Side-chain changes in a nanobody against a Mesorhizobium prophage protein

The target is a Mu-like prophage FluMu N-terminal domain-containing protein from Mesorhizobium, or possibly one domain of it: MSAMKAVSVLISVRVAQEGNVHGREIIKGTDDEIPEEMFESLAKAGYVEAIASGKKGKKTKPSADEAREAMIADLGALSDDELAGIIKAEKITVDAADSRDAVLGKIADARIAAQA

The starting binder is a 126-residue nanobody, numbered sequentially along its chain: QVQLVESGGGLVQAGGSLRLSCAVSGRTSTAYIIGWFRQAPGKEREFVAGISWIDDKTYVADSAKGRFTISRDNAKNSVYLQMDSLKPEDTALYYCAARDLFTGSDASDPSRYEYWGQGTQVTVSS

Predicted starting complex, target first:
Amino acid sequence: MSAMKAVSVLISVRVAQEGNVHGREIIKGTDDEIPEEMFESLAKAGYVEAIASGKKGKKTKPSADEAREAMIADLGALSDDELAGIIKAEKITVDAADSRDAVLGKIADARIAAQA
Amino acid sequence: QVQLVESGGGLVQAGGSLRLSCAVSGRTSTAYIIGWFRQAPGKEREFVAGISWIDDKTYVADSAKGRFTISRDNAKNSVYLQMDSLKPEDTALYYCAARDLFTGSDASDPSRYEYWGQGTQVTVSS
């Protein structure tokens, strides 16, 4: 029986699969599990890298929408005074008619734009 | 709690100028808009101008544009309404008010202003 190792897939590649003579393809940008005996060679070649054990299911890189939602969630935990400090320091344009949620989105969008 | 004290009202001739001051004290954290409202006898309270405490963005009613300027002085925790080219119809009790920044309502909506001063009278004679 082969022990399995959780990995992040950096480049799509076909890997051995028990009971399947053609193997299966693991997809770039997804999390998957591969036989441990394959890990060293695939990682050295740059196809995979290890992820923390104990997670179940596939883990993928967050999409742009998921990254934005995570930023908004983190910002939403801040007090109004902390948000005001961010607005001032980062020169975020806000309007009197903006709801709190709209302001969180404006901060997140400005931070995303600054990364480009 | 925020406390607001207006000053600078008085009697002035039409065409004259007057500067109102609003001293802001109490809670020092600062996600507020400070607004000036006015109320003439028999009329509803009317928005005049407002300023965001965070970034100095200003909001000016159409009736005041070109004549009134709102500003603030961080060092004195004060907001000023410079009123030029005054007309008899500007005669009113002028209130300073404060609201939270994140209420989702237009700066002109008095129902969103939680803190109010007692007002200062401006009288413009013909």
């Amino acid at each position: 029986m082969s022990a399995m190792k959780a990995v992040s897939v950096l480049i799509s590649v076909r890997v051995a699969q028990e009971g399947n003579v053609h193997g299966r393809e693991i997809i770039k940008g997804t999390d998957d599990e591969i036989p441990e005996e394959m890990f060293e060679s695939l990682a050295k070649a740059g196809y995979v890298e290890a992820i923390a054990s104990g997670k179940k299911g596939k883990k993928t890189k967050p999409s742009a929408d998921e990254a934005r939602e995570a930023m908004i969630a983190d910002l939403g935990a801040l007090s109004d005074d902390e948000l005001a400090g961010i607005i001032k320091a980062e020169k975020i344009t806000v309007d009197a008619a903006d709801s709190r949620d709209a302001v969180l989105g404006k901060i997140a969008d400005a931070r995303i734009a600054a990364q480009a | 709690q925020v406390q607001l004290v207006e000053s600078g009202g008085g009697l002035v001739q039409a065409g004259g100028s007057l500067r109102l001051s609003c001293a802001v004290s109490g809670r020092t954290s600062t996600a507020y808009i400070i607004g000036w409202f006015r109320q003439a006898p028999g009329k509803e309270r009317e928005f005049v101008a407002g300023i965001s405490w965070i970034d100095d963005k200003t909001y000016v009613a159409d009736s005041a544009k070109g004549r009134f300027t709102i500003s603030r002085d961080n060092a004195k925790n004060s907001v000023y309404l410079q009123m030029d080219s005054l007309k008899p119809e500007d005669t009113a009790l002028y209130y300073c008010a404060a609201r939270d920044l994140f209420t989702g309502s237009d700066a002109s909506d008095p129902s969103r202003y939680e803190y109010w001063g007692q007002g200062t009278q401006v009288t413009v004679s013909s």

The site combines helical target residues from Asp80 to Lys88, a loop from Val94 to Asp98, and the helical Arg100 and Val103. The nanobody meets it with all three binding loops, through Ser29 and Ile33 in CDR1, Ile54, Lys57 and Tyr59 in CDR2, and Arg99, Phe102 and Gly104 in CDR3.

All structures here are predicted, and all outcomes are calculated from their interfaces rather than measured. Each variant is built on and compared with the baseline, the best design so far, and its changes carry forward only if it improves on that design.

1. Tyr32Ala removes an aromatic ring from CDR1, where it has no steady contact with the target. The result is a large predicted loss, and the nanobody can no longer be placed reliably. Direct contacts do not explain this; the ring may support the shape of the binding loops.

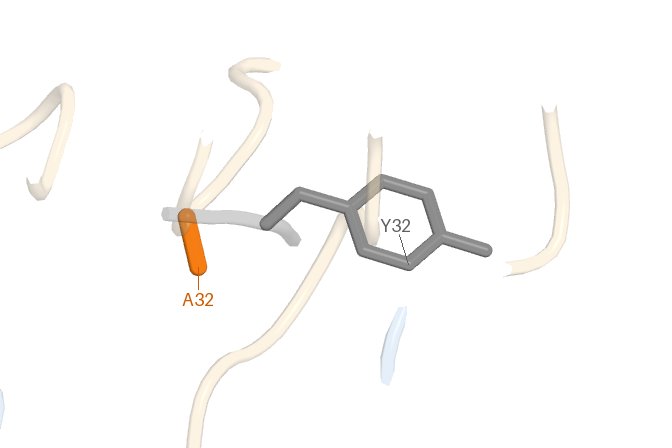
Tyr32Ala, with the old side chain gray and the new one orange; target residues, blue in close-ups, are too distant to be drawn here. Throughout, dashed lines are the polar contacts of just the one model drawn; the text counts only contacts that most of the models share.

2. Arg99Lys alters a CDR3 residue that rests against target Ala96 and hydrogen-bonds to its backbone. Predicted binding is about the same, so arginine stays. Lysine only grazes Ala96, which suggests that a long, positive side chain matters more here than that particular hydrogen bond.

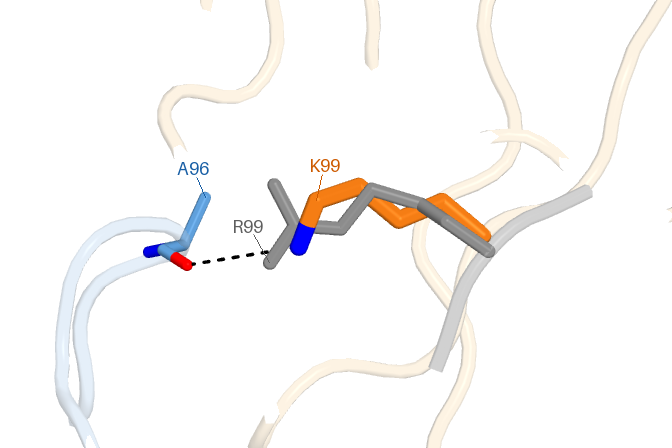
Arg99Lys beside target Ala96.

3. Ala31Lys/Ile54Val changes two loops. In CDR1, Ala31 only brushes target Asp80 and Ala84, while in CDR2, Ile54 lies against target Ala84 and Ile87. The pair is strongly favored by the calculation and becomes the baseline. Lys31 lies along target Asp80 and Asp81, forming a salt bridge to the latter, and Val54 meets Ile87 and Lys88. In CDR3, Leu101 gains contact with target Val94 and Phe102 with Ala84, although binder Asp100 approaches the like-charged Asp80 and Gly104 loses its backbone hydrogen bond to target Asp98. Lysine plausibly suits this acidic patch, but the variant cannot separate the two changes.

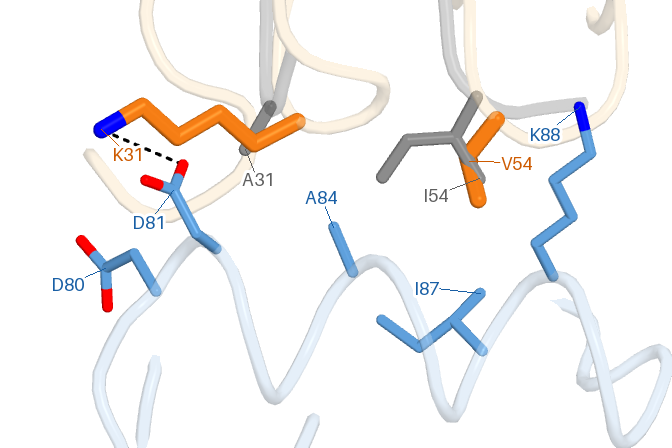
Ala31Lys/Ile54Val with target Asp80, Asp81, Ala84, Ile87 and Lys88.

4. Tyr59Ala trims a CDR2 side chain that leans on target Ala96 and hydrogen-bonds to its backbone. This variant is predicted to bind far worse. No dependable arrangement of the complex emerges, probably because alanine offers the target loop neither a broad ring nor a hydroxyl.

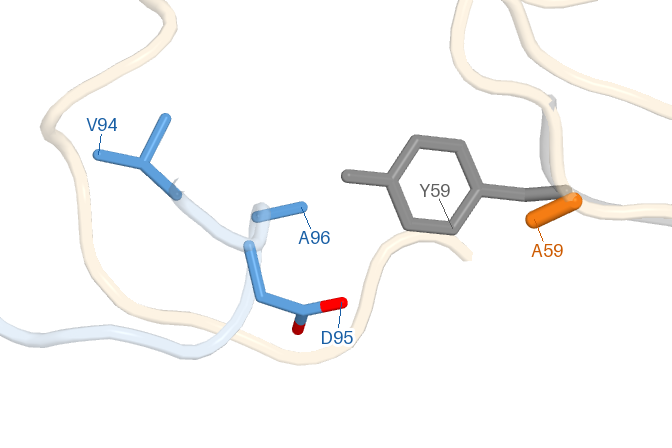
Tyr59Ala laid onto the baseline pose, with target Val94, Asp95 and Ala96.

5. Arg99Ser shortens a CDR3 residue that hydrogen-bonds to the backbone of target Ala96. Predicted binding is much weaker, and the nanobody's position becomes uncertain. Since lysine is tolerated in the starting design, the likely problem is lost length, lost charge or both.

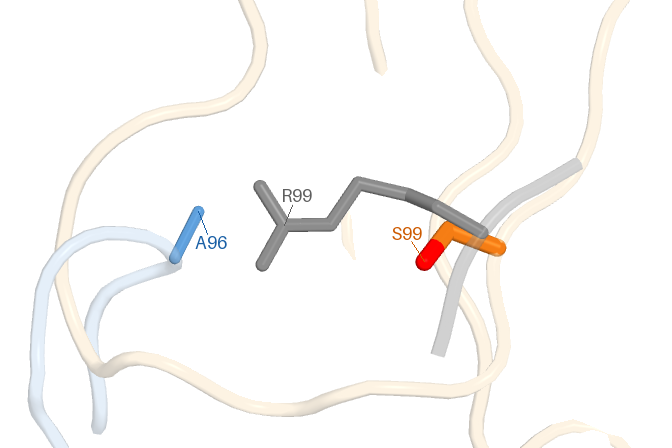
Arg99Ser laid onto the baseline pose, near target Ala96.

6. Ser105Gly removes the side chain from a CDR3 residue whose backbone hydrogen-bonds to that of target Ala96. It brings a predicted gain and joins the baseline. The backbone bond persists, and binder Val54 picks up contact with target Ala84. Glycine's small size and flexibility may let the two backbones meet with less strain.

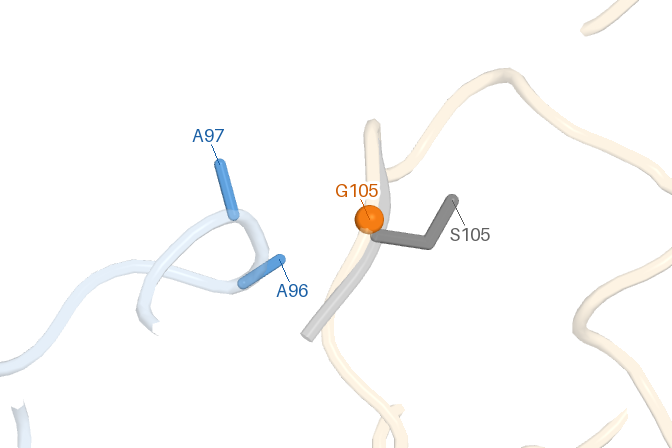
Ser105Gly with target Ala96 and Ala97.

7. Arg99Pro/Asp100Asn replaces neighbors in CDR3, the first hydrogen-bonded to the backbone of target Ala96 and the second close to the negative Asp80. The calculation strongly disfavors the pair and finds no convincing pose. Asparagine should ease the repulsion, but any benefit could be masked by proline, which removes the long, positive side chain and restricts the backbone. Neither change is tested alone.

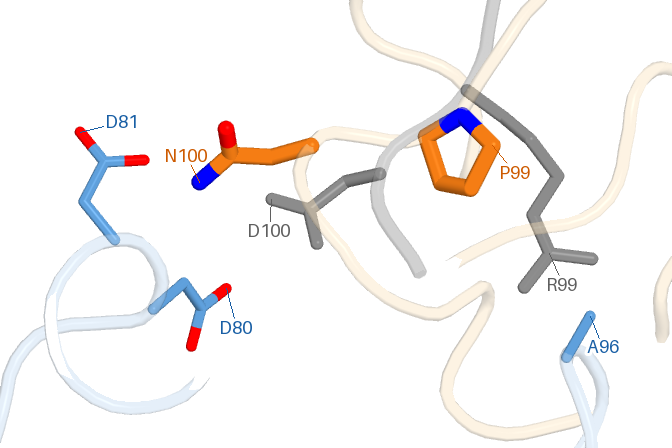
Arg99Pro/Asp100Asn with target Asp80, Asp81 and Ala96.

8. Tyr59Arg puts a flexible, positive side chain in place of the tyrosine that touches and hydrogen-bonds to target Ala96. The predicted loss is large, leaving no trustworthy interface. Arginine can also donate hydrogen bonds, so this result and the alanine one together point to a need for tyrosine's shape.

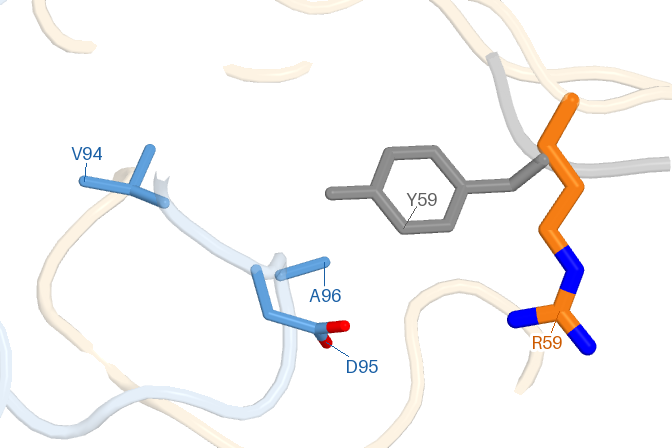
Tyr59Arg with target Val94, Asp95 and Ala96.

9. Phe102Pro replaces the CDR3 ring nestled among target Asp80, Leu83, Ala84, Ile87, Arg100 and Val103. Predicted binding is far weaker, with no well-defined complex. Proline probably cannot fill this largely hydrophobic pocket, and it may also bend the loop.

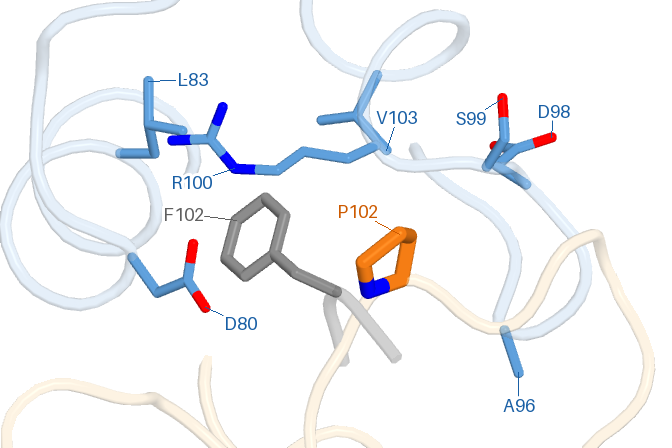
Phe102Pro laid onto the baseline pose, with target residues including Asp80, Leu83, Arg100 and Val103.

10. Lys31Ala/Gly105Ser restores two starting residues, replacing the lysine salt-bridged to target Asp81 and the glycine bonded to the backbone of Ala96. The combination is strongly disfavored by the calculation. Ala31 makes no lasting contact, and Ser105 only skims target Ala96 and Ala97. Binder Tyr32 now reaches target Asp81 and Ala84, but Ser29 loses its hydrogen bond to Asp81 and Phe102 its contact with Ala84. Val54 is still present, so it cannot sustain the earlier gains alone.

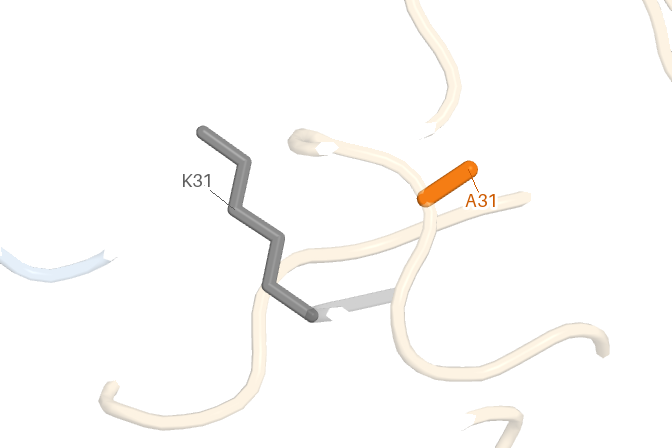
Lys31Ala, with the baseline binder laid onto the new pose and no target residue close enough to draw.

11. Phe102Tyr adds a hydroxyl to the binder ring lodged against target Leu83, Ile87 and Val103. The variant is predicted to bind much worse. Tyrosine hydrogen-bonds to the target backbone at Asp80, Ala84 and Arg100, but no longer packs against Leu83 or Ala84, and binder Lys31 loses its hold on Asp80 and Asp81. Accommodating the hydroxyl seems to shift the interface at a cost the new bonds do not repay.

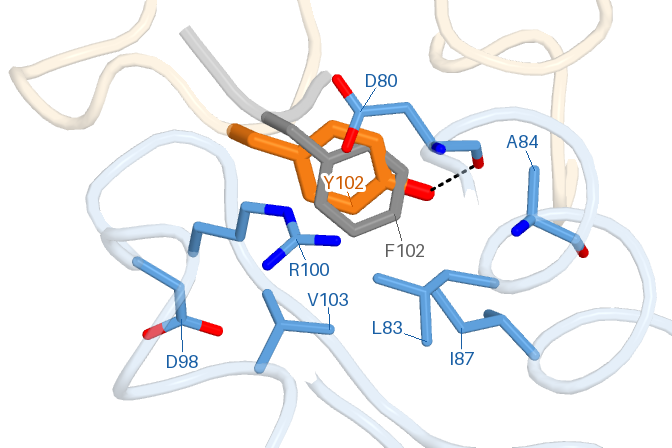
Phe102Tyr among target Asp80, Leu83, Ala84, Ile87, Arg100 and Val103.

12. Phe102His puts a smaller, more polar ring where phenylalanine fills that same target pocket. A large predicted loss follows, and the binding pose is unresolved. Taken with proline and tyrosine, this suggests that the pocket needs both bulk and a nonpolar surface.

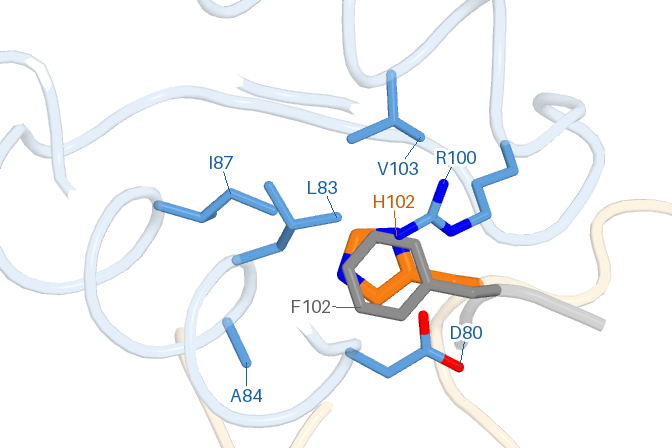
Phe102His laid onto the baseline pose, with target Asp80, Leu83, Ala84, Ile87, Arg100 and Val103.

13. Asp55Gln lengthens and neutralizes a CDR2 residue in glancing contact with target Ile92 and Val94. Predicted binding is essentially unchanged, and the baseline keeps aspartate. Glutamine settles against Val94 and hydrogen-bonds to its backbone. The contacts do not explain why this earns nothing, though immobilizing a flexible side chain has a cost.

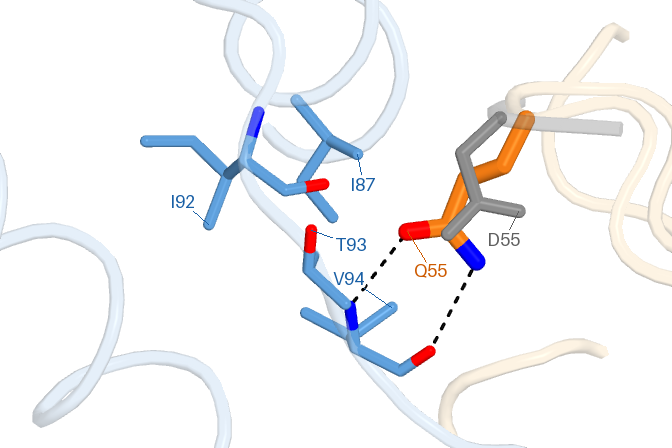
Asp55Gln with target Ile87, Ile92, Thr93 and Val94.

14. Gly105Leu adds a bulky side chain where the CDR3 backbone hydrogen-bonds to target Ala96. The calculation disfavors it by a wide margin. Leucine loses that bond and only brushes Ala96 and Ala97, while binder Lys31 leaves the acidic patch. Binder Tyr32 and Gly104 gain hydrogen bonds to target Asp81 and Asp98, respectively, without making up the difference. As serine also trails glycine, the close approach to the target loop probably leaves little room for a side chain.

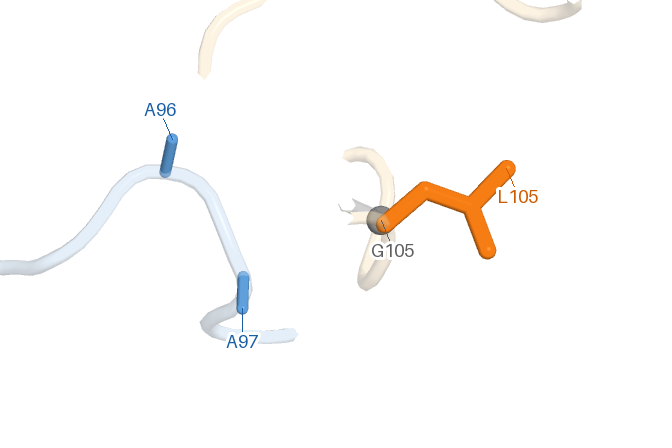
Gly105Leu with target Ala96 and Ala97.

15. Val54Met lengthens the CDR2 side chain that sits against target Ala84, Ile87 and Lys88. Predicted binding is much weaker. Methionine keeps Ala84 and Ile87 but loses Lys88, and binder Lys31 slips off target Asp80. A compact, branched residue may seat better on this helix.

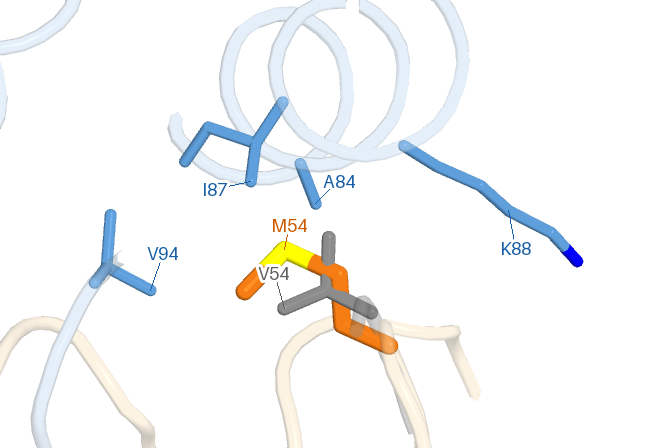
Val54Met with target Ala84, Ile87, Lys88 and Val94.

16. Lys31Phe substitutes an aromatic ring for the lysine lying across target Asp80 and Asp81. The outcome is a large predicted loss. Phenylalanine finds no stable contact, binder Val54 and Phe102 both lose target Ala84, and Gly105 loses its backbone bond. Neither alanine nor phenylalanine engages the acidic patch, which supports a role for lysine's charge.

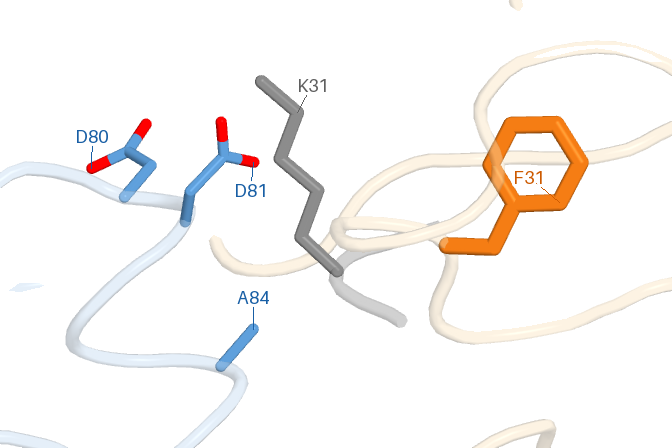
Lys31Phe with target Asp80, Asp81 and Ala84.

17. Ser52Gln extends a CDR2 residue that has no consistent contact with the target. The variant is predicted to bind better and becomes the baseline. Gln52 hydrogen-bonds to the backbone of target Ala96, although binder Val54 gives up its contact with Ala84. The longer polar side chain apparently spans a gap that serine cannot.

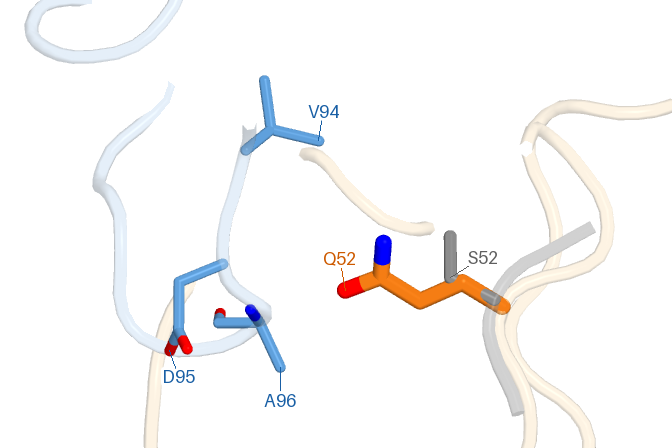
Ser52Gln with target Val94, Asp95 and Ala96.

The best design overall carries Ala31Lys/Ser52Gln/Ile54Val/Ser105Gly. It is predicted to bind far better than the starting nanobody, and its interface is modelled with confidence.

Its sequence is: QVQLVESGGGLVQAGGSLRLSCAVSGRTSTKYIIGWFRQAPGKEREFVAGIQWVDDKTYVADSAKGRFTISRDNAKNSVYLQMDSLKPEDTALYYCAARDLFTGGDASDPSRYEYWGQGTQVTVSS

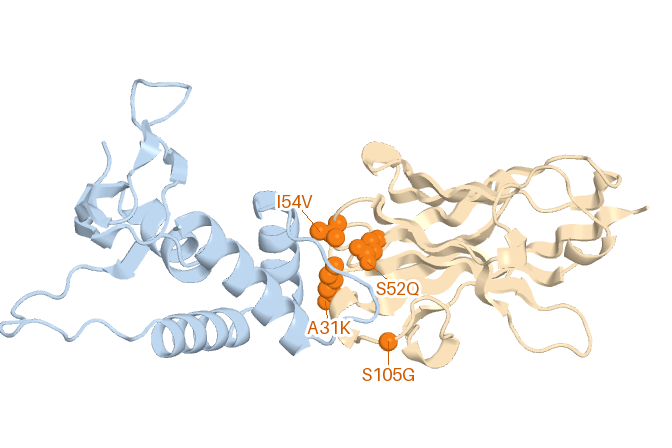
The whole final complex, with the target pale blue, the binder pale orange and the side chains that differ from the start as orange spheres.

On the target's helices, the predictions favor a large, nonpolar ring and a well-placed positive charge. Binder Phe102 fills the pocket around target Leu83, Ile87 and Val103, where proline and more polar rings are strongly disfavored. Binder Lys31 complements target Asp80 and Asp81, with Ser29 adding a hydrogen bond. At binder position 54, compact valine is preferred to methionine, though its advantage over isoleucine is not established.

Along the target loop, the predictions favor hydrogen bonds to the backbone of Ala96. The binder supplies them through a long polar residue at 52, tyrosine at 59, a long positive residue at 99 and glycine at 105. Around these, binder Ile33 rests on Ala96, Leu101 covers target Val94, and Lys57 pairs with target Asp95, although none of the three is varied.

The calculations argue against adding bulk at binder position 105, shortening Arg99 to serine, or replacing Tyr59. They also favor keeping Tyr32, even though it makes no steady contact in the best design. Extra hydrogen bonds are no guarantee of a predicted gain, especially when they come at the expense of the Lys31 salt bridge or the packing around Phe102.